A leucine near the start of a short helix stands at the centre of this site on a clostridial poly(A) polymerase, of which the sequence here may be one domain. Hydrophobic side chains lie beside it, with acidic residues around the edge.

Target: MKLKKDANLPDFLRTVAQCKDDVYFKTTQGDVLNLKSELSKYIFLAAAASPMDSFLPLGYIECTGKEDEELLNEYICQM

Starting nanobody (VHH): QVQLVESGGGLVQAGGSLRLSCAASGRTSSIDIMGWFRQAPGKERESVAAISLRLGIIHYADSVKGRFTISRDNSKNTVYLQMNSLKPEDTAVYYCAADDERRTSTDGEPDYWGQGTQVTVSS

Co-folded model of the target and the binder:
């Protein structure tokens, strides 16, 4: 699942916190951030705010729970 | 299994400085995210700072930006919190925390916690 290019990331993370199961941000280079974690979610935000390229555009969201996918749908590109 | 041990807390006058350390031991190969939380009496625990050990990406809470600096040992087993320009409002128990890339937690808690170290800032 890909985040929309213009997603409101603080709002997205607030919605992730309401999910029942873990929600991950992963990259093809092996990065893994549990976005429900009160520790790792702030690294995700800091990475997104960086003027350095490519971390968020090259990653994807992985839900472990089906109900959580529906909750996050408004932040996800339709593919 | 991972153990986190904090040190460096103490009593300091307002405007002073302290440096906290957190040493990780055990099966640390999948630990990438480490950071600091704090809890004052009668308040909820709050995030202070975090670092990705692999990527070097750093986050600070707004209340500590410009005063606190998180850093790491080159060995990747120890992180530090340099606390400058301390205020009485910084008085709290400071906890080290870490996330394990292979563990999951559905309650949003970090995977590992230290026992905490007291920081007291007198006016």

None of these nanobodies has been made or assayed: all structures and binding effects are predictions. Numbering is sequential along each chain.

That leucine, the target's L39, is initially surrounded by the binder's I33, F37, D99 and P110. Each round modifies the template, meaning the best design so far.

## Round 1: positions 35, 52, 55 and 106

The substitutions G to P at position 35, S to R at 52, L to F at 55 and T to S at 106 together score far below the template. No reliable pose emerges, so contacts cannot identify the cause. Originally, binder L55 rests against the target's D31 and F55, while G35 grazes its L39. Proline may distort the backbone at 35.

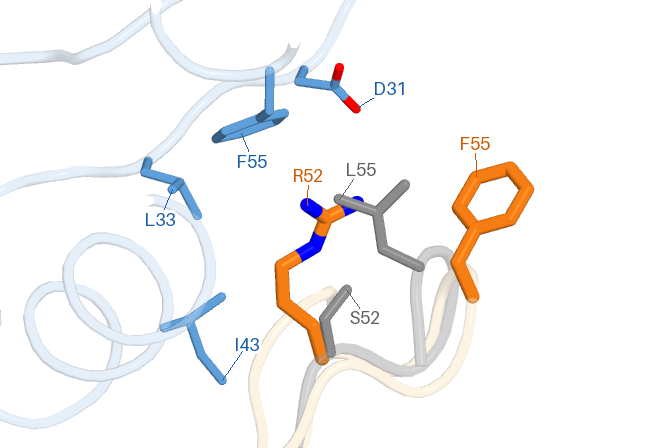
L to F at 55 and S to R at 52, overlaid on the template's pose, with old side chains gray, new ones orange and target D31, L33, I43 and F55 blue. Throughout, dashed lines are the polar contacts of just the one model drawn; the discussion ignores those that don't recur across predictions.

## Round 2: positions 33, 52 and 108

Changing I to M at position 33, S to T at 52 and G to R at 108 is predicted to be severely damaging. The binder can no longer be placed with confidence. In the template, G108 makes a backbone-to-backbone hydrogen bond with target E38, a close approach that arginine might obstruct, although any of these substitutions could be responsible.

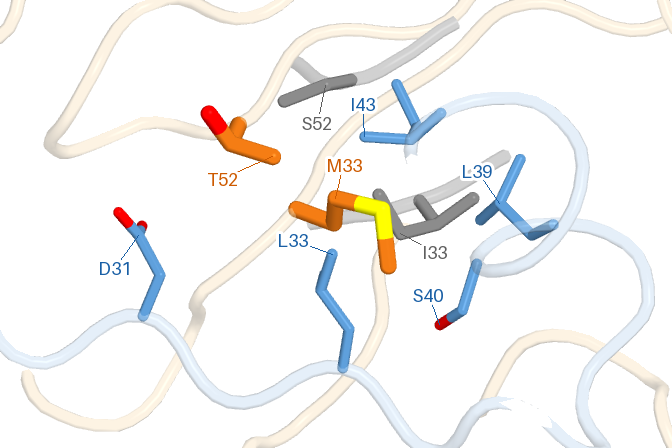
I to M at 33 and S to T at 52, with target D31, L33, L39, S40 and I43.

## Round 3: positions 35, 58 and 99

With G to N at position 35, I to V at 58 and D to P at 99, the modelled interaction gets much weaker, and the pose is uncertain. The template's D99, in CDR3, hydrogen-bonds to target S37 and S40. Proline has no side-chain acceptor to offer, making it a plausible contributor.

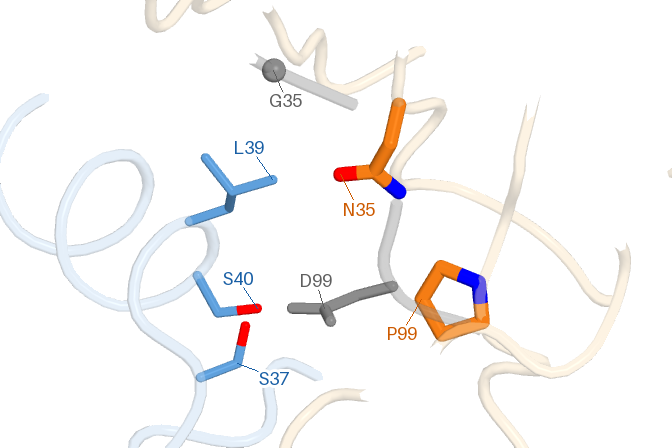
D to P at 99 and G to N at 35, with target S37, L39 and S40.

## Round 4: positions 35, 55, 57 and 104

Combining G to M at position 35, L to V at 55, I to L at 57 and T to R at 104 sharply decreases predicted affinity. No dependable complex is found. Reshaping I57 could disturb its fit against target I43, A46 and A47. Replacing G35 also recurs among the poor results, suggesting little room there, though it is never changed alone.

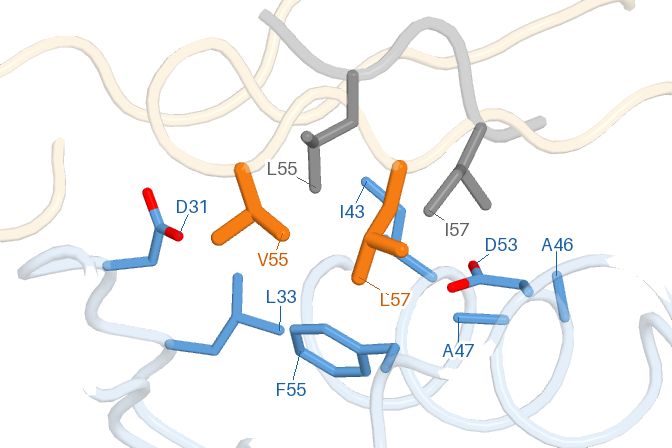
I to L at 57 and L to V at 55, with target D31, I43, A46, A47 and F55.

## Round 5: position 33

On its own, I to G at position 33 scores below the template. This CDR1 isoleucine nestles among the target's L33, L39, S40 and I43, whereas glycine only brushes L39 and I43. Removing the side chain probably leaves this hydrophobic patch poorly covered.

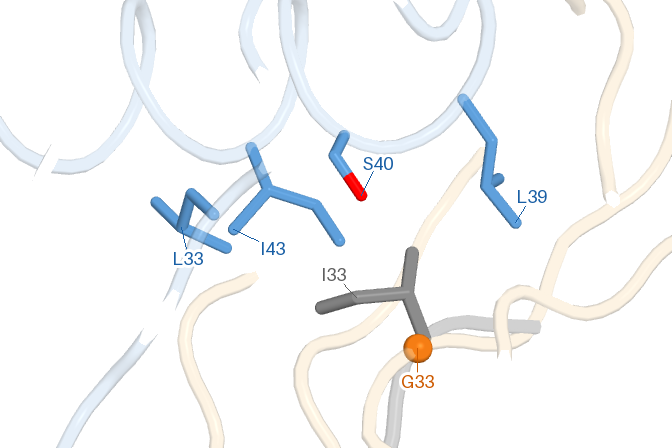
I to G at 33, with target L33, L39, S40 and I43.

## Round 6: position 105

S to L at position 105 is predicted to be tolerated, without improving on the template. The hydrogen bond to target D22 survives, as it comes from the binder's backbone. Leucine adds contact with target D21, while binder S47 loses contact with target Y42. The starting design remains the template.

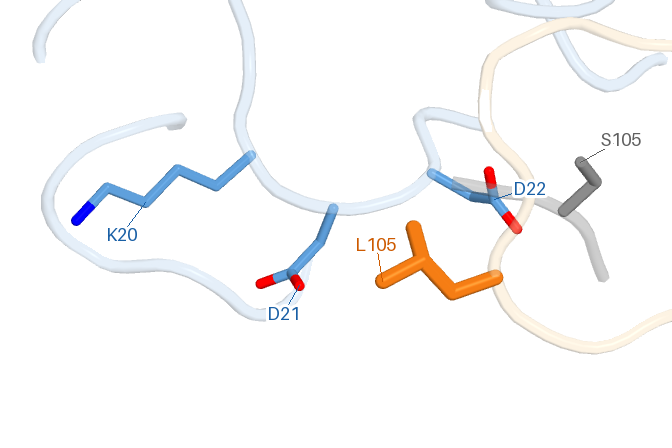
S to L at 105, with target K20, D21 and D22.

## Round 7: positions 55, 99 and 104

L to R at position 55, D to E at 99 and T to S at 104 together increase predicted affinity, and all enter the template.

Where leucine simply lay against target D31, R55 forms a salt bridge; it also hydrogen-bonds to the target's Q29 and still touches its F55. The longer E99 keeps the bonds to target S40 and trades a bond to S37 for bonds to the backbone of E38 and L39. Backbone NH groups at the start of a helix lack helical partners, so a carboxylate suits them. S104 turns a packing contact with target D22 into a hydrogen bond. Each could contribute to the gain.

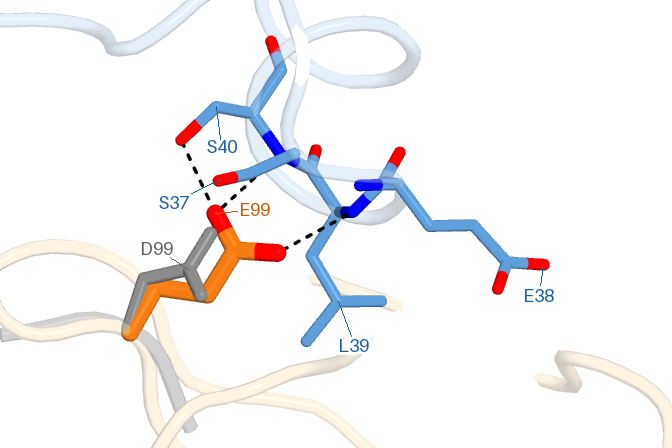
D to E at 99, with target S37, E38, L39 and S40.

## Round 8: position 33

I to V at position 33 scores level with the template and is not retained. Valine gives up the target's L33 but touches S40 and still covers L39 and I43. Unlike glycine, a small branched side chain appears sufficient for this patch.

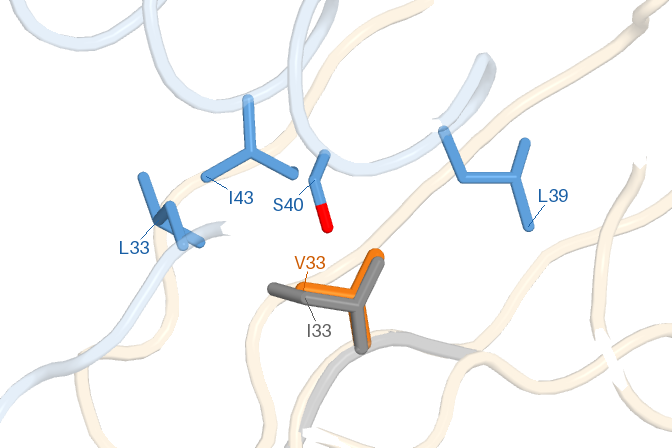
I to V at 33, with target L33, L39, S40 and I43.

## Round 9: position 101

After E to Y at position 101, predicted affinity is essentially unchanged, and the template keeps glutamate. Both side chains lean on target V32, so the aromatic ring seems to add little. Contacts shift around binder S105 and T106 without net benefit.

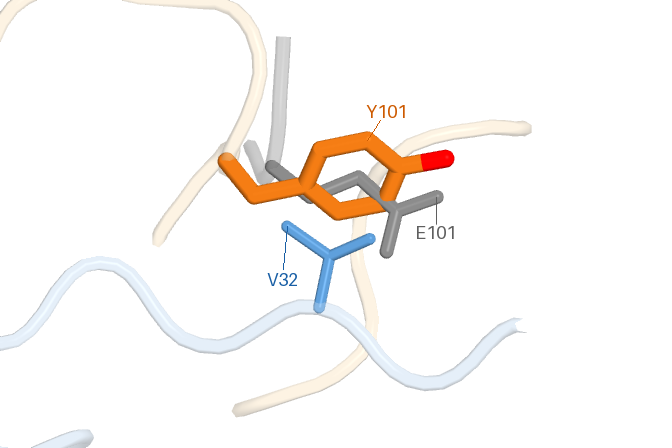
E to Y at 101, with target V32.

## Round 10: positions 57, 99, 103 and 110

The combination of I to M at position 57, E to V at 99, R to K at 103 and P to M at 110 is predicted to be damaging. Valine touches target S37 but loses all of glutamate's hydrogen bonds to the start of the helix. M57 loses target A46, and binder G108 loses its bond to target E38. M110 extends its contact from target L39 to S37 and E38, but this extra packing apparently cannot compensate.

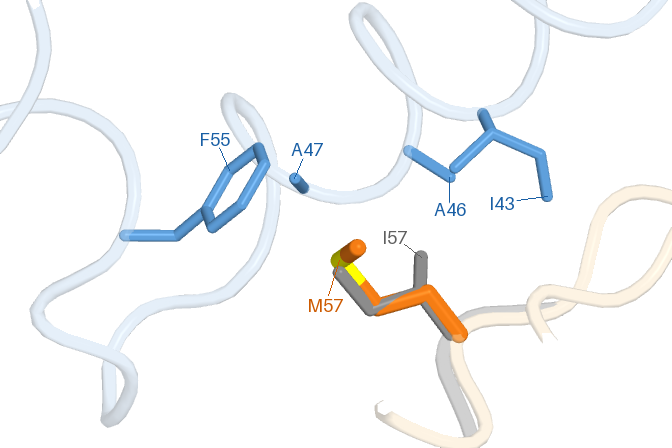
I to M at 57, with target I43, A46, A47 and F55.

## Round 11: positions 33, 99, 103 and 108

A variant with I to L at position 33, E to L at 99, R to K at 103 and G to A at 108 scores far below the template. Its placement is unreliable, leaving the cause to inference. Leucine cannot reproduce E99's side-chain hydrogen bonds, and alanine at 108 may hinder the backbone's approach to target E38.

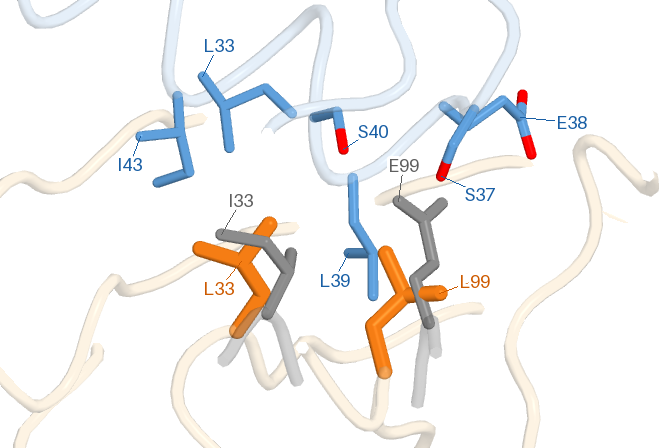
I to L at 33 and E to L at 99, with target L33, S37, E38, L39, S40 and I43.

## Round 12: positions 55, 108 and 110

With R to Y at position 55, G to A at 108 and P to L at 110, the modelled interaction gets far weaker, and no convincing pose remains. Tyrosine lacks the charge for a salt bridge with target D31. The other substitutions could reshape CDR3 where it meets target E38 and L39, since glycine and proline strongly influence loop geometry.

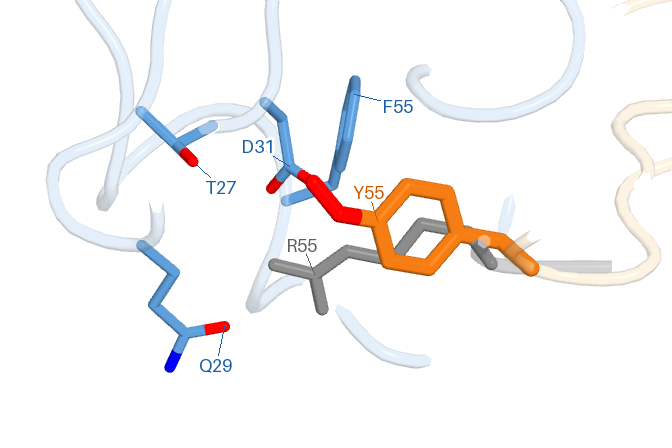
R to Y at 55, with target T27, Q29, D31 and F55.

## Round 13: position 101

E to P at position 101 is predicted to be tolerated, leaving the template as it is. Proline contacts target V32 just as glutamate and tyrosine do, and binder R103 gains a backbone hydrogen bond to target N34. Position 101 seems fairly indifferent to side-chain chemistry.

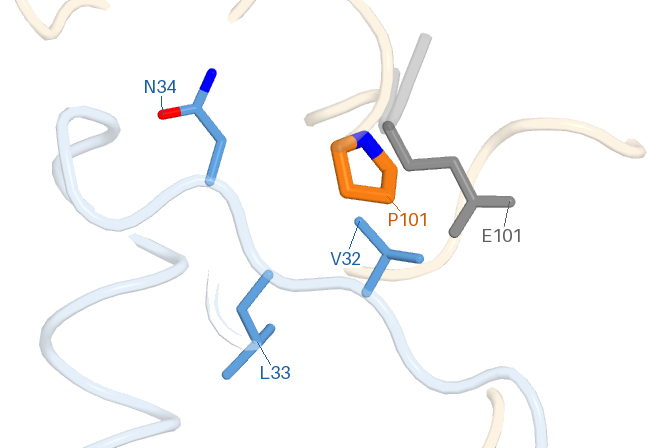
E to P at 101, with target V32, L33 and N34.

## Round 14: position 52

S to Y at position 52 is predicted to be advantageous and joins the template. Serine scarcely reaches target I43, whereas tyrosine lies against the target's D31, L33, I43 and F55 and hydrogen-bonds to D31. The ring probably fills a hydrophobic space while the hydroxyl serves its acidic edge. Neighbours cede some ground: binder I33 loses target L33, and A50 and I57 lose target I43.

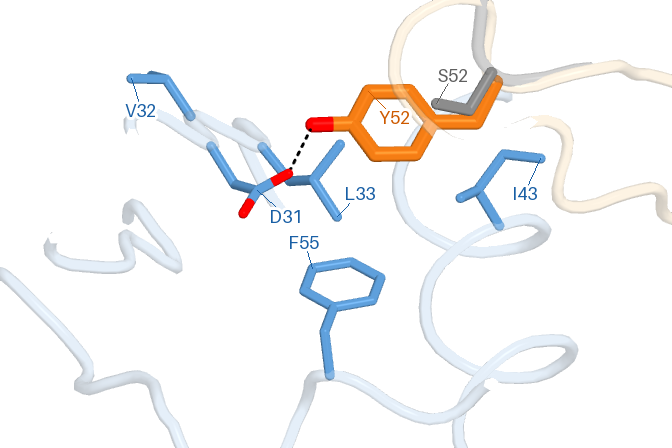
S to Y at 52, with target D31, V32, L33, I43 and F55.

## Round 15: positions 32, 33, 58 and 103

With D to N at position 32, I to V at 33, I to T at 58 and R to K at 103, the modelled interaction gets stronger, and all are carried forward. Binder D32 only skims target V32, but N32 hydrogen-bonds to its backbone, perhaps because an amide can donate as well as accept. V33 still covers target L39 and I43, though not S40, while T58 and K103 remain peripheral. The new bond is an attractive explanation, but its effect is not isolated.

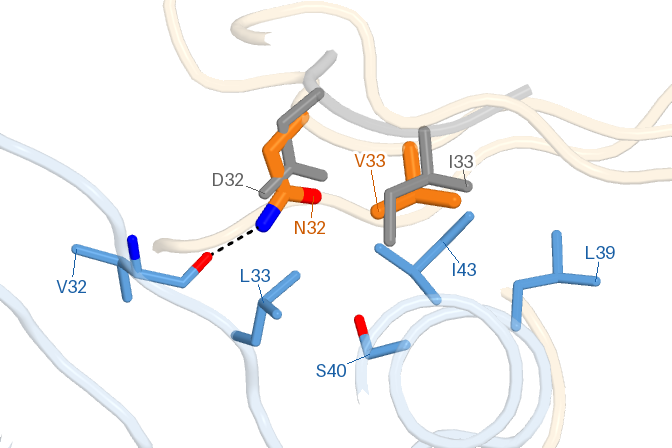
I to V at 33 and D to N at 32, with target V32, L33, L39, S40 and I43.

## Round 16: positions 52, 101 and 107

Y to S at position 52, E to Y at 101 and D to S at 107 together decrease predicted affinity, so the template stands. S52 retains target I43 but loses D31, L33 and F55. Removing the tyrosine is the likeliest cause, since Y101 was neutral earlier and neither residue at 107 makes lasting contact with the target.

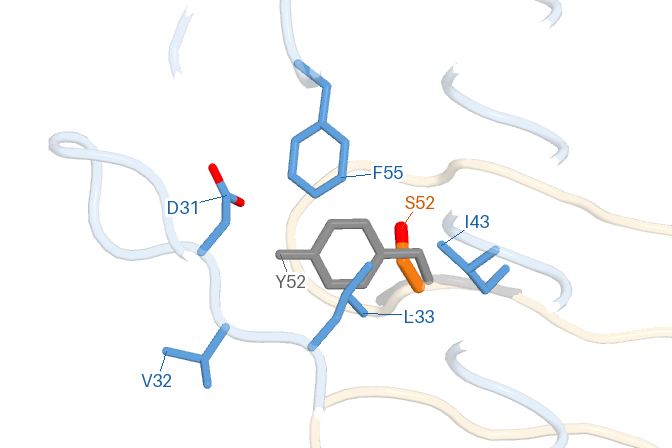
Y to S at 52, with target D31, V32, L33, I43 and F55.

## What the target wants

The best design is that of round 15, which includes the substitutions from rounds 7 and 14 and scores far above the starting nanobody.

Final sequence: QVQLVESGGGLVQAGGSLRLSCAASGRTSSINVMGWFRQAPGKERESVAAIYLRRGITHYADSVKGRFTISRDNSKNTVYLQMNSLKPEDTAVYYCAAEDERKSSTDGEPDYWGQGTQVTVSS

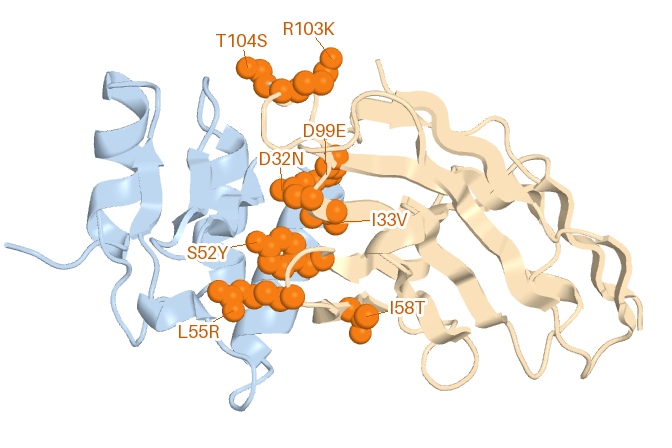
The final complex, with the target pale blue, the binder pale orange and side chains that differ from the start as orange spheres.

The predictions favor hydrophobic cover over the target's helix, with matched polar groups around it. Valine or isoleucine at binder position 33 covers target L39 and I43, while F37, A50 and P110 also surround L39 and I57 meets the helix farther along. Tyrosine at 52, the only gain traced to a single substitution, links this hydrophobic surface to target D31.

The favored polar residues come from combined substitutions, so their individual value is less certain: glutamate at 99 for the backbone of target E38 to S40, arginine at 55 for target D31 (which binder R54 also pairs with), asparagine at 32 for the backbone of target V32, and serine at 104 for target D22. Positions 101 and 105 accept the alternatives tried singly.

The predictions argue against stripping the side chain from 33, returning to serine at 52 or placing a nonpolar residue at 99. Binder G35 and G108 are also best left alone: every variant replacing either scores far below its template, although always alongside other substitutions.